Editing a nanobody against RsfS

The target was the ribosomal silencing factor RsfS: MIPPSSTLADRVYAFLDENKALDIVKIDLEGKSAFADAMIVANGTSGRFVKNLADKLKEFFHKNGYTDIHIEGTTTCDWVLVDGHDVIVHLFRPEIRELYNLEKMWSADFKHVSEA

The starting nanobody, numbered sequentially along its chain, was: QVQLVESGGGVVQPGRSLRLSCAASGSISIIIEVGWYRQAPGKQRELVASIFPAGGSTNYADSVKGRFTISRDNSKNTMYLQMNSLKPEDTAVYYCYALLLVSANGPTGDVEDYWGQGTQVTVSS

Predicted starting complex, target first:
Amino acid sequence: MIPPSSTLADRVYAFLDENKALDIVKIDLEGKSAFADAMIVANGTSGRFVKNLADKLKEFFHKNGYTDIHIEGTTTCDWVLVDGHDVIVHLFRPEIRELYNLEKMWSADFKHVSEA
Amino acid sequence: QVQLVESGGGVVQPGRSLRLSCAASGSISIIIEVGWYRQAPGKQRELVASIFPAGGSTNYADSVKGRFTISRDNSKNTMYLQMNSLKPEDTAVYYCYALLLVSANGPTGDVEDYWGQGTQVTVSS
Repeated sequence: MIPPSSTLADRVYAFLDENKALDIVKIDLEGKSAFADAMIVANGTSGRFVKNLADKLKEFFHKNGYTDIHIEGTTTCDWVLVDGHDVIVHLFRPEIRELYNLEKMWSADFKHVSEA
Repeated sequence: QVQLVESGGGVVQPGRSLRLSCAASGSISIIIEVGWYRQAPGKQRELVASIFPAGGSTNYADSVKGRFTISRDNSKNTMYLQMNSLKPEDTAVYYCYALLLVSANGPTGDVEDYWGQGTQVTVSS
């Protein structure tokens, strides 16, 4: 059986893995979310690593024909969001991932959490 | 295991406001998306507003943009829809929903959607 054609989310996952991101989780949202087809969460080992990974990911999206890629959080690189339209990627330093734990976001003002 | 309960619906005159609440209880796992849909009689359920908490993104239907505001209270596991300048066209049953991550063992996560039973909003003169 030939496997299905890879999705953008699958290619992003592979890209992150090839570039040494850690603890990568792909969350399939197709048909369920108003925002995106997938969300991917991953860790980098340091703030500089996270920044480099975000920059490489932006270039990856450009090479795949996606423009207007939005990146947030690059000043501190504690938590970096890369908005690839159909695929949203969140990159964390490991010690920061607990602070932005998705389980607890329901009870917090997200505007405040996203600025930290 | 998650229960969503809407409140705040009612009958109001055009131009008035209502605030809907959605309280979540149970074993709440990681929240991917929360929001409001509505369904008028004989019509399909349509998105009204949603929050994608990771990233702080909000989405509004064009028909409510500028009039409705979605928000959350960080102390109460509660989401709100402030509905201003209500019109007869806003008459519908309003449902809150939550999309939760229910499994993340390994390289993929599984999601489930949860819905409340709905609260009626009627806008009539």

Every structure and binding effect described here was computed, and none was measured.

We began in CDR3 with p.Thr108Gln, which left predicted binding about the same. Threonine had only grazed the target's Val25 and Lys26, and the longer glutamine merely added a brush with Asp28. The starting design remained the reference, our best design so far.

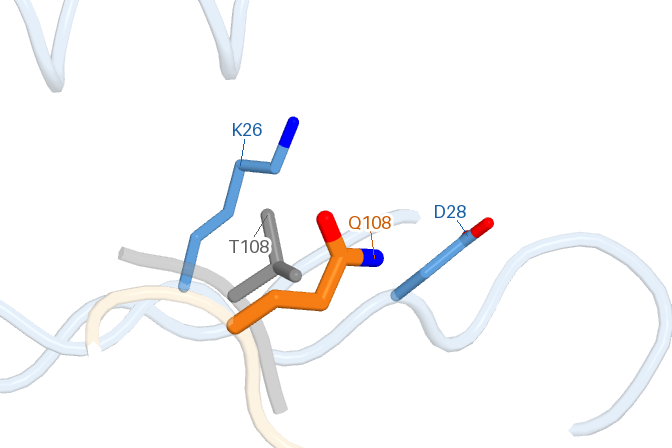
The p.Thr108Gln edit is shown with the old side chain gray, the new one orange, and target residues Lys26 and Asp28 blue. In every panel, a dashed line is a polar contact in that particular model; only those that persist from model to model count as bonds in the text.

Next came p.Phe52Tyr in CDR2, giving a better predicted binder. The ring kept its contacts with the target's Phe35, Met39 and Ile88, left Leu29, and gained both packing and a hydrogen bond with His90. The added hydroxyl probably supplied a polar partner at the edge of a hydrophobic patch. This became the reference.

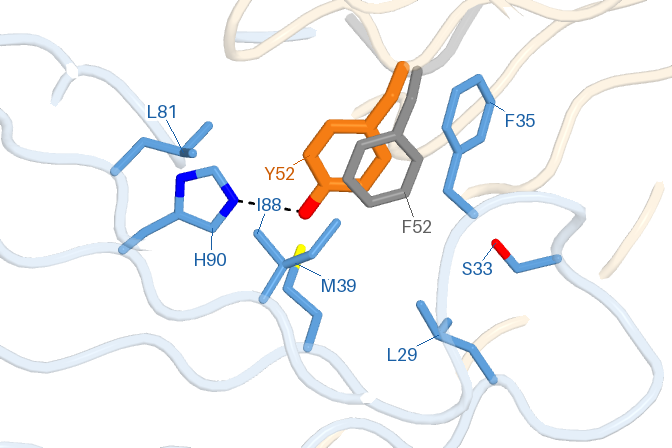
Here p.Phe52Tyr appears among target residues including Phe35, Met39, Ile88 and His90.

The third step paired p.Ile32Phe in CDR1 with p.Thr108Phe in CDR3, and was predicted to diminish binding greatly. Ile32 had nestled against the target's Leu29 and Met39, while Thr108 was peripheral. A rigid ring might have crowded position 32, but the variant could not be placed reliably, so the cause stayed open. Both edits were dropped.

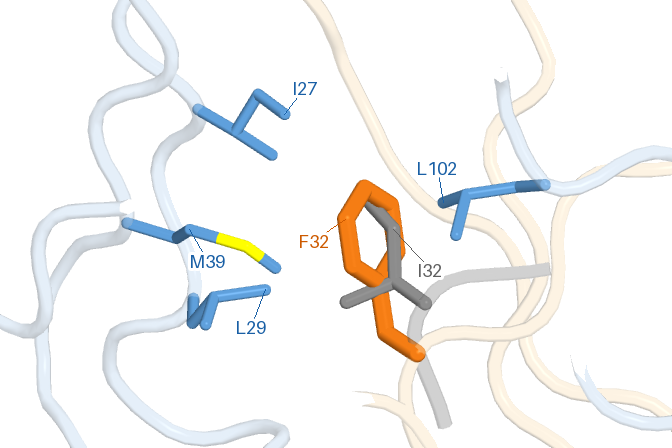
Target residues Ile27, Leu29, Met39 and Leu102 accompany p.Ile32Phe.

With p.Ile28Leu in CDR1, predicted binding hardly moved. Isoleucine had skimmed the target's Glu103, and leucine found no consistent partner. Although the binder's Leu99 picked up a contact with the target's Ser33, the reference stood.

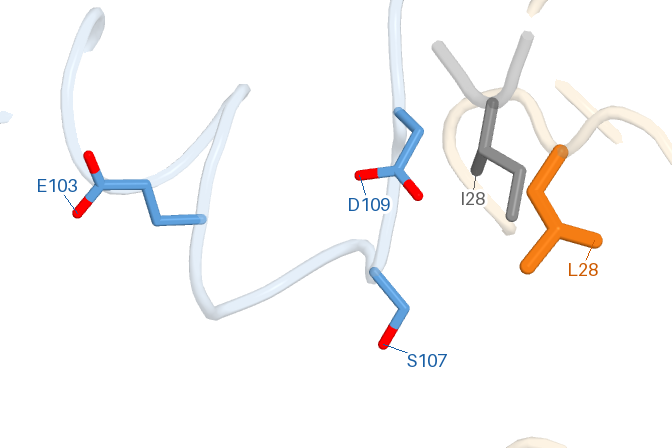
This view shows p.Ile28Leu with target residues Glu103, Ser107 and Asp109.

Combining p.Ser57Ala in CDR2 with p.Val111Ser in CDR3 was predicted to boost binding. Position 57 lay against the target's Phe35 either way. Ser111 gave up valine's packing with the target's Leu29 and Lys32, kept the backbone hydrogen bond to Lys32, and added bonds to that lysine and the Asp28 backbone. Elsewhere, binder Leu99 gained contact with target Ser33, and binder Tyr52 lost target Met39. The new bonds may have helped, but neither edit was tested alone. Both entered the reference.

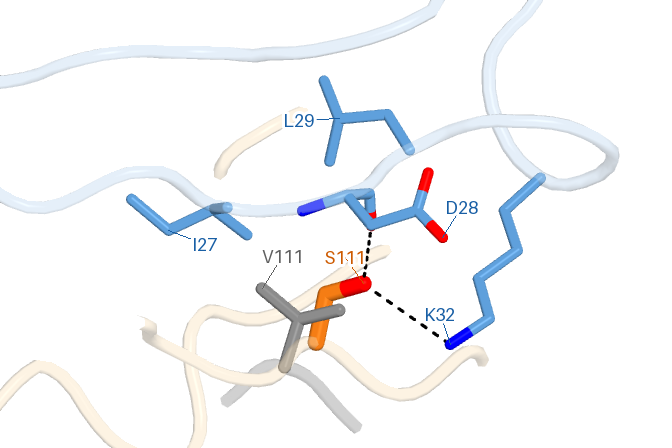
The p.Val111Ser edit is drawn beside target residues Asp28, Leu29 and Lys32.

Then p.Ser50Asp in CDR2 and p.Thr108Asp in CDR3 produced a poorer predicted binder. Asp50 pressed on the target's Phe35, which serine had only brushed, while position 108 stayed marginal. The binder's Asn59 lost its hydrogen bond to the target's Ala34 backbone, so a larger residue at 50 may have disturbed its surroundings. Neither edit was kept.

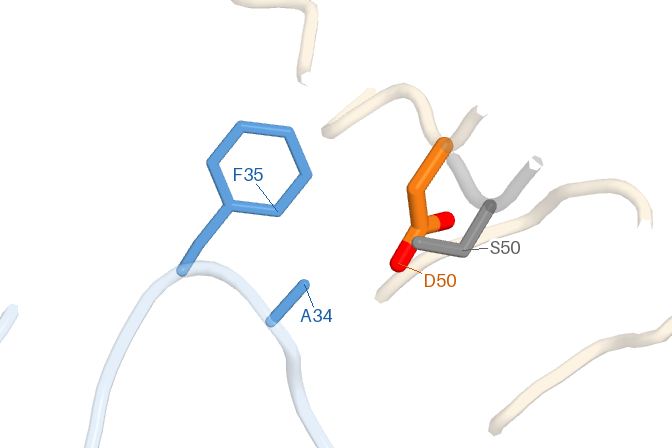
Here p.Ser50Asp is seen with target residues Ala34 and Phe35.

The seventh step, p.Thr58Trp in CDR2 with p.Leu101Asp in CDR3, was predicted to diminish binding and was set aside. The contacts did not explain why: position 58 still grazed the target's Phe35, and 101 still met its Ile27. Burying a charge in place of leucine was one plausible cost.

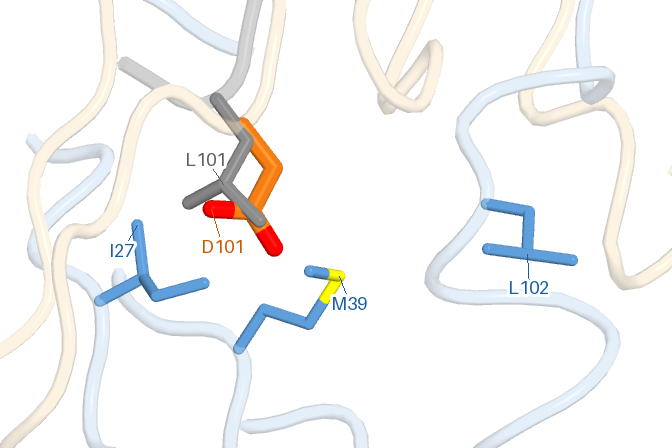
Target residues Ile27, Met39 and Leu102 are shown around p.Leu101Asp.

Pairing p.Glu33Gly in CDR1 with p.Gly55Lys in CDR2 gave a far poorer predicted binder, with no dependable binding geometry. Glu33 had hydrogen-bonded to the target's Ser33 and Ala34 backbone while lying against Phe35, and glycine has no side chain for that work. Lysine, meanwhile, added bulk where Gly55 had lightly touched the target's Glu72, Leu81 and Phe110. Either could have been responsible, and both were discarded.

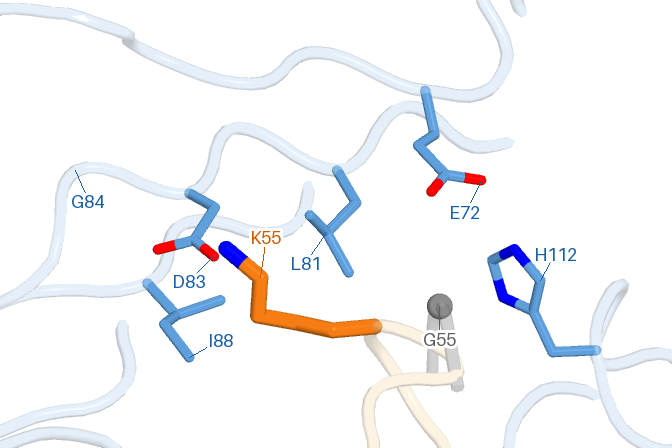
The p.Gly55Lys edit is overlaid on the earlier design's pose, with target residues including Glu72, Leu81 and Asp83.

Two CDR2 edits, p.Ser50Thr and p.Ala54Val, were together predicted to diminish binding. Thr50 settled against the target's Phe35, Val54 kept its Trp79 but exchanged Phe110 for Leu81 and His90, and the binder's Tyr52 also reached Leu81. Yet the binder's Asn59 again lost its bond to the target's Ala34. Both larger residues at 50 had coincided with that loss, suggesting limited room, though each came with another edit. The reference was unchanged.

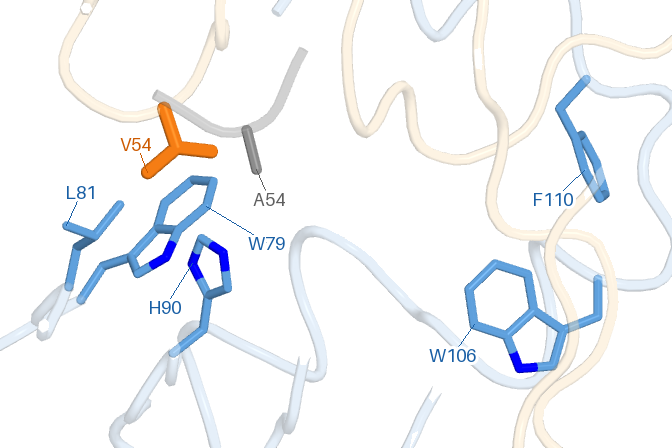
This view places p.Ala54Val among target residues including Trp79, Leu81, His90 and Phe110.

On its own, p.Glu33Tyr in CDR1 made a much poorer predicted binder and was not retained. No trustworthy pose emerged. Presumably the bulky ring could not reproduce glutamate's hydrogen bonds to the target's loop at Ser33 and Ala34. This time the effect could be assigned to position 33.

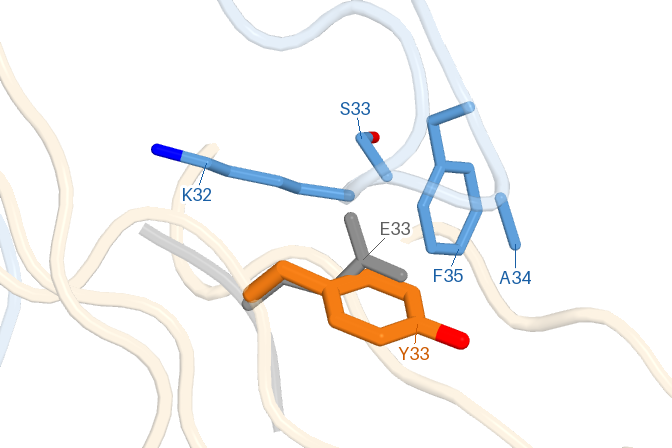
The p.Glu33Tyr edit is superimposed on the earlier design's pose beside target residues Lys32 through Phe35.

The eleventh step joined p.Ile30Gly in CDR1 to p.Pro53Leu in CDR2, and was predicted to boost binding. Ile30 had rested on the target's Leu102 and Glu103, whereas glycine formed a backbone-to-backbone hydrogen bond with Glu103. Pro53 had scarcely reached the target's Phe110, whereas leucine lay against Met105 and Trp106. Nearby, binder Ile28 met target Trp106, and binder Ser29 bonded to the backbones of Glu103 and Met105, although the binder's Ala57, Asn74 and Ser111 lost some contact. Glycine's flexibility may have let the backbones pair while leucine supplied hydrophobic surface, but their contributions were not separated. Both went into the reference.

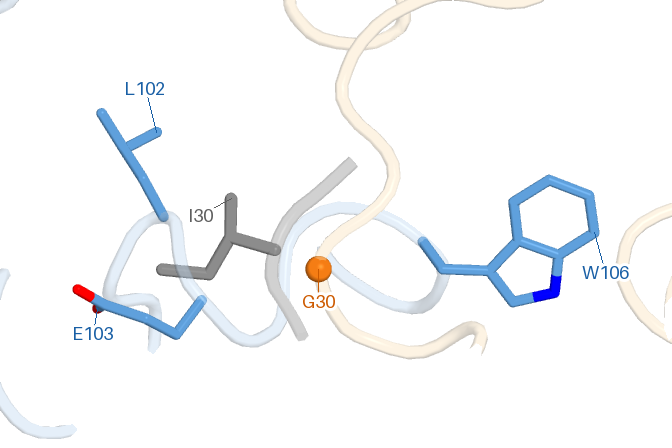
Here p.Ile30Gly appears with target residues Leu102, Glu103 and Trp106.

Then p.Ile28Leu in CDR1 and p.Ser111Val in CDR3 yielded a comparable predicted binder. Position 28 kept touching the target's Trp106. Val111 traded hydrogen bonds with the target's Asp28 and Lys32 for packing against Leu29, and the binder's Asp113 gained a salt bridge to that lysine. Binder Ser29 lost its backbone bonds to target Met105 and Trp106, and binder Tyr52 lost target Met39. Gains and losses perhaps cancelled, and the reference stayed.

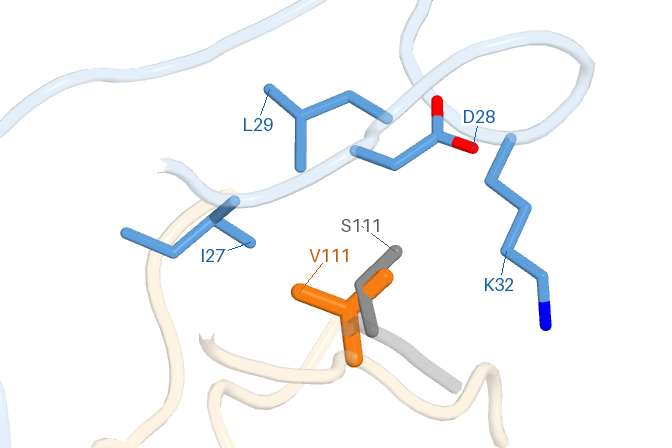
Target residues Ile27, Asp28, Leu29 and Lys32 frame p.Ser111Val.

In CDR2, p.Ala54Glu with p.Asn59Asp was predicted to diminish binding. Glu54 kept alanine's contacts with the target's Trp79 and Met105, reached His90, and hydrogen-bonded to Trp79. Asp59 stayed against the target's Phe35 but lost the bond to the Ala34 backbone, possibly because aspartate lacks asparagine's donor group. The binder's Ser29 also lost its bonds to the target backbone. The pair was not carried forward.

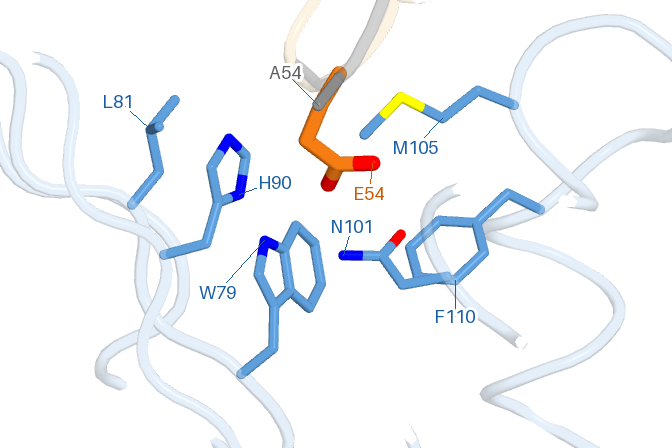
The p.Ala54Glu edit is shown with target residues including Trp79, His90 and Met105.

Tried alone on this reference, p.Ile28Leu in CDR1 made no appreciable difference to predicted binding and was not adopted. Either isomer covered the target's Trp106. The binder's Ser29 again lost its backbone bonds to target Met105 and Trp106, suggesting that these were dispensable. By comparison with the twelfth step, valine and serine at 111 also seemed about equally suitable here.

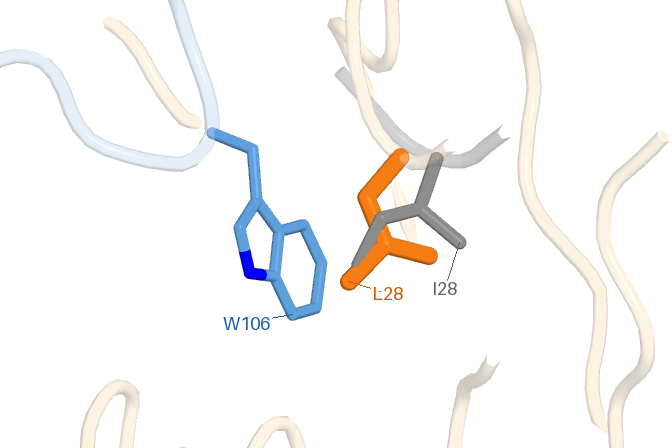
Here p.Ile28Leu is drawn with the target's Trp106.

Together, p.Glu33Asp in CDR1 and p.Tyr52Asp in CDR2 were predicted to diminish binding sharply, and the complex could not be modelled with confidence. The shorter acid at 33 may have fallen short of the target's Ser33 and Ala34. Aspartate at 52 removed a ring that had touched the target's Phe35, Met39, Leu81, Ile88 and His90. The blame could not be divided, and neither edit was kept.

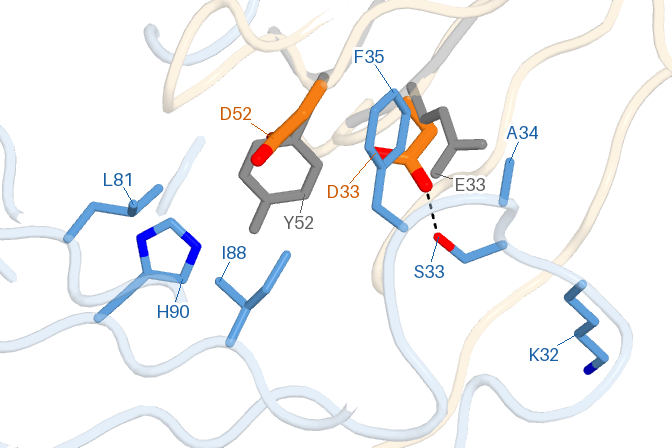
Both p.Tyr52Asp and p.Glu33Asp appear with target residues including Ser33, Phe35, Ile88 and His90.

The best design overall thus came from the eleventh step, carrying p.Ile30Gly, p.Phe52Tyr, p.Pro53Leu, p.Ser57Ala and p.Val111Ser. It was a far better predicted binder than the start, with moderate confidence in its modelled interface.

Its sequence was: QVQLVESGGGVVQPGRSLRLSCAASGSISGIIEVGWYRQAPGKQRELVASIYLAGGATNYADSVKGRFTISRDNSKNTMYLQMNSLKPEDTAVYYCYALLLVSANGPTGDSEDYWGQGTQVTVSS

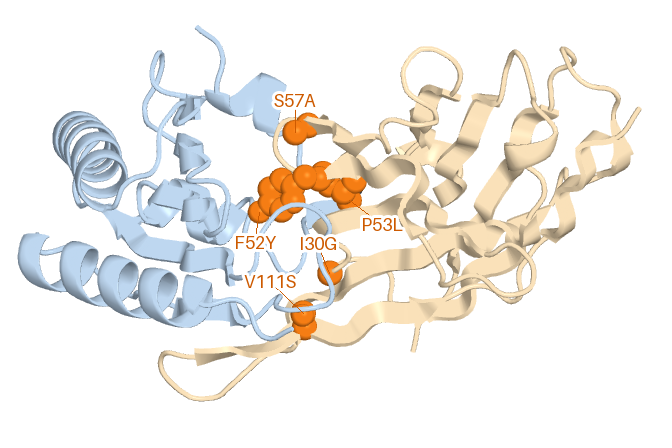
The whole final complex shows the target in pale blue, the binder in pale orange, and side chains that differ from the start as orange spheres.

So what did this target want from a binder? The predictions most clearly favored glutamate at binder position 33, bonding to the target's Ser33 and Ala34, and tyrosine at 52, covering a hydrophobic patch while bonding to the target's His90. They favored glycine at 30 together with leucine at 53, engaging the target from Glu103 to Trp106. Alanine at 57 and serine at 111 were favored as a pair, though valine at 111 later did about as well.

On the weaker evidence of paired edits, the predictions favored keeping aliphatic side chains at 32 and 101, small ones at 50, 54 and 55, and asparagine at 59. They argued against replacing Glu33, crowding those compact sites, and introducing acids along the target's hydrophobic surface.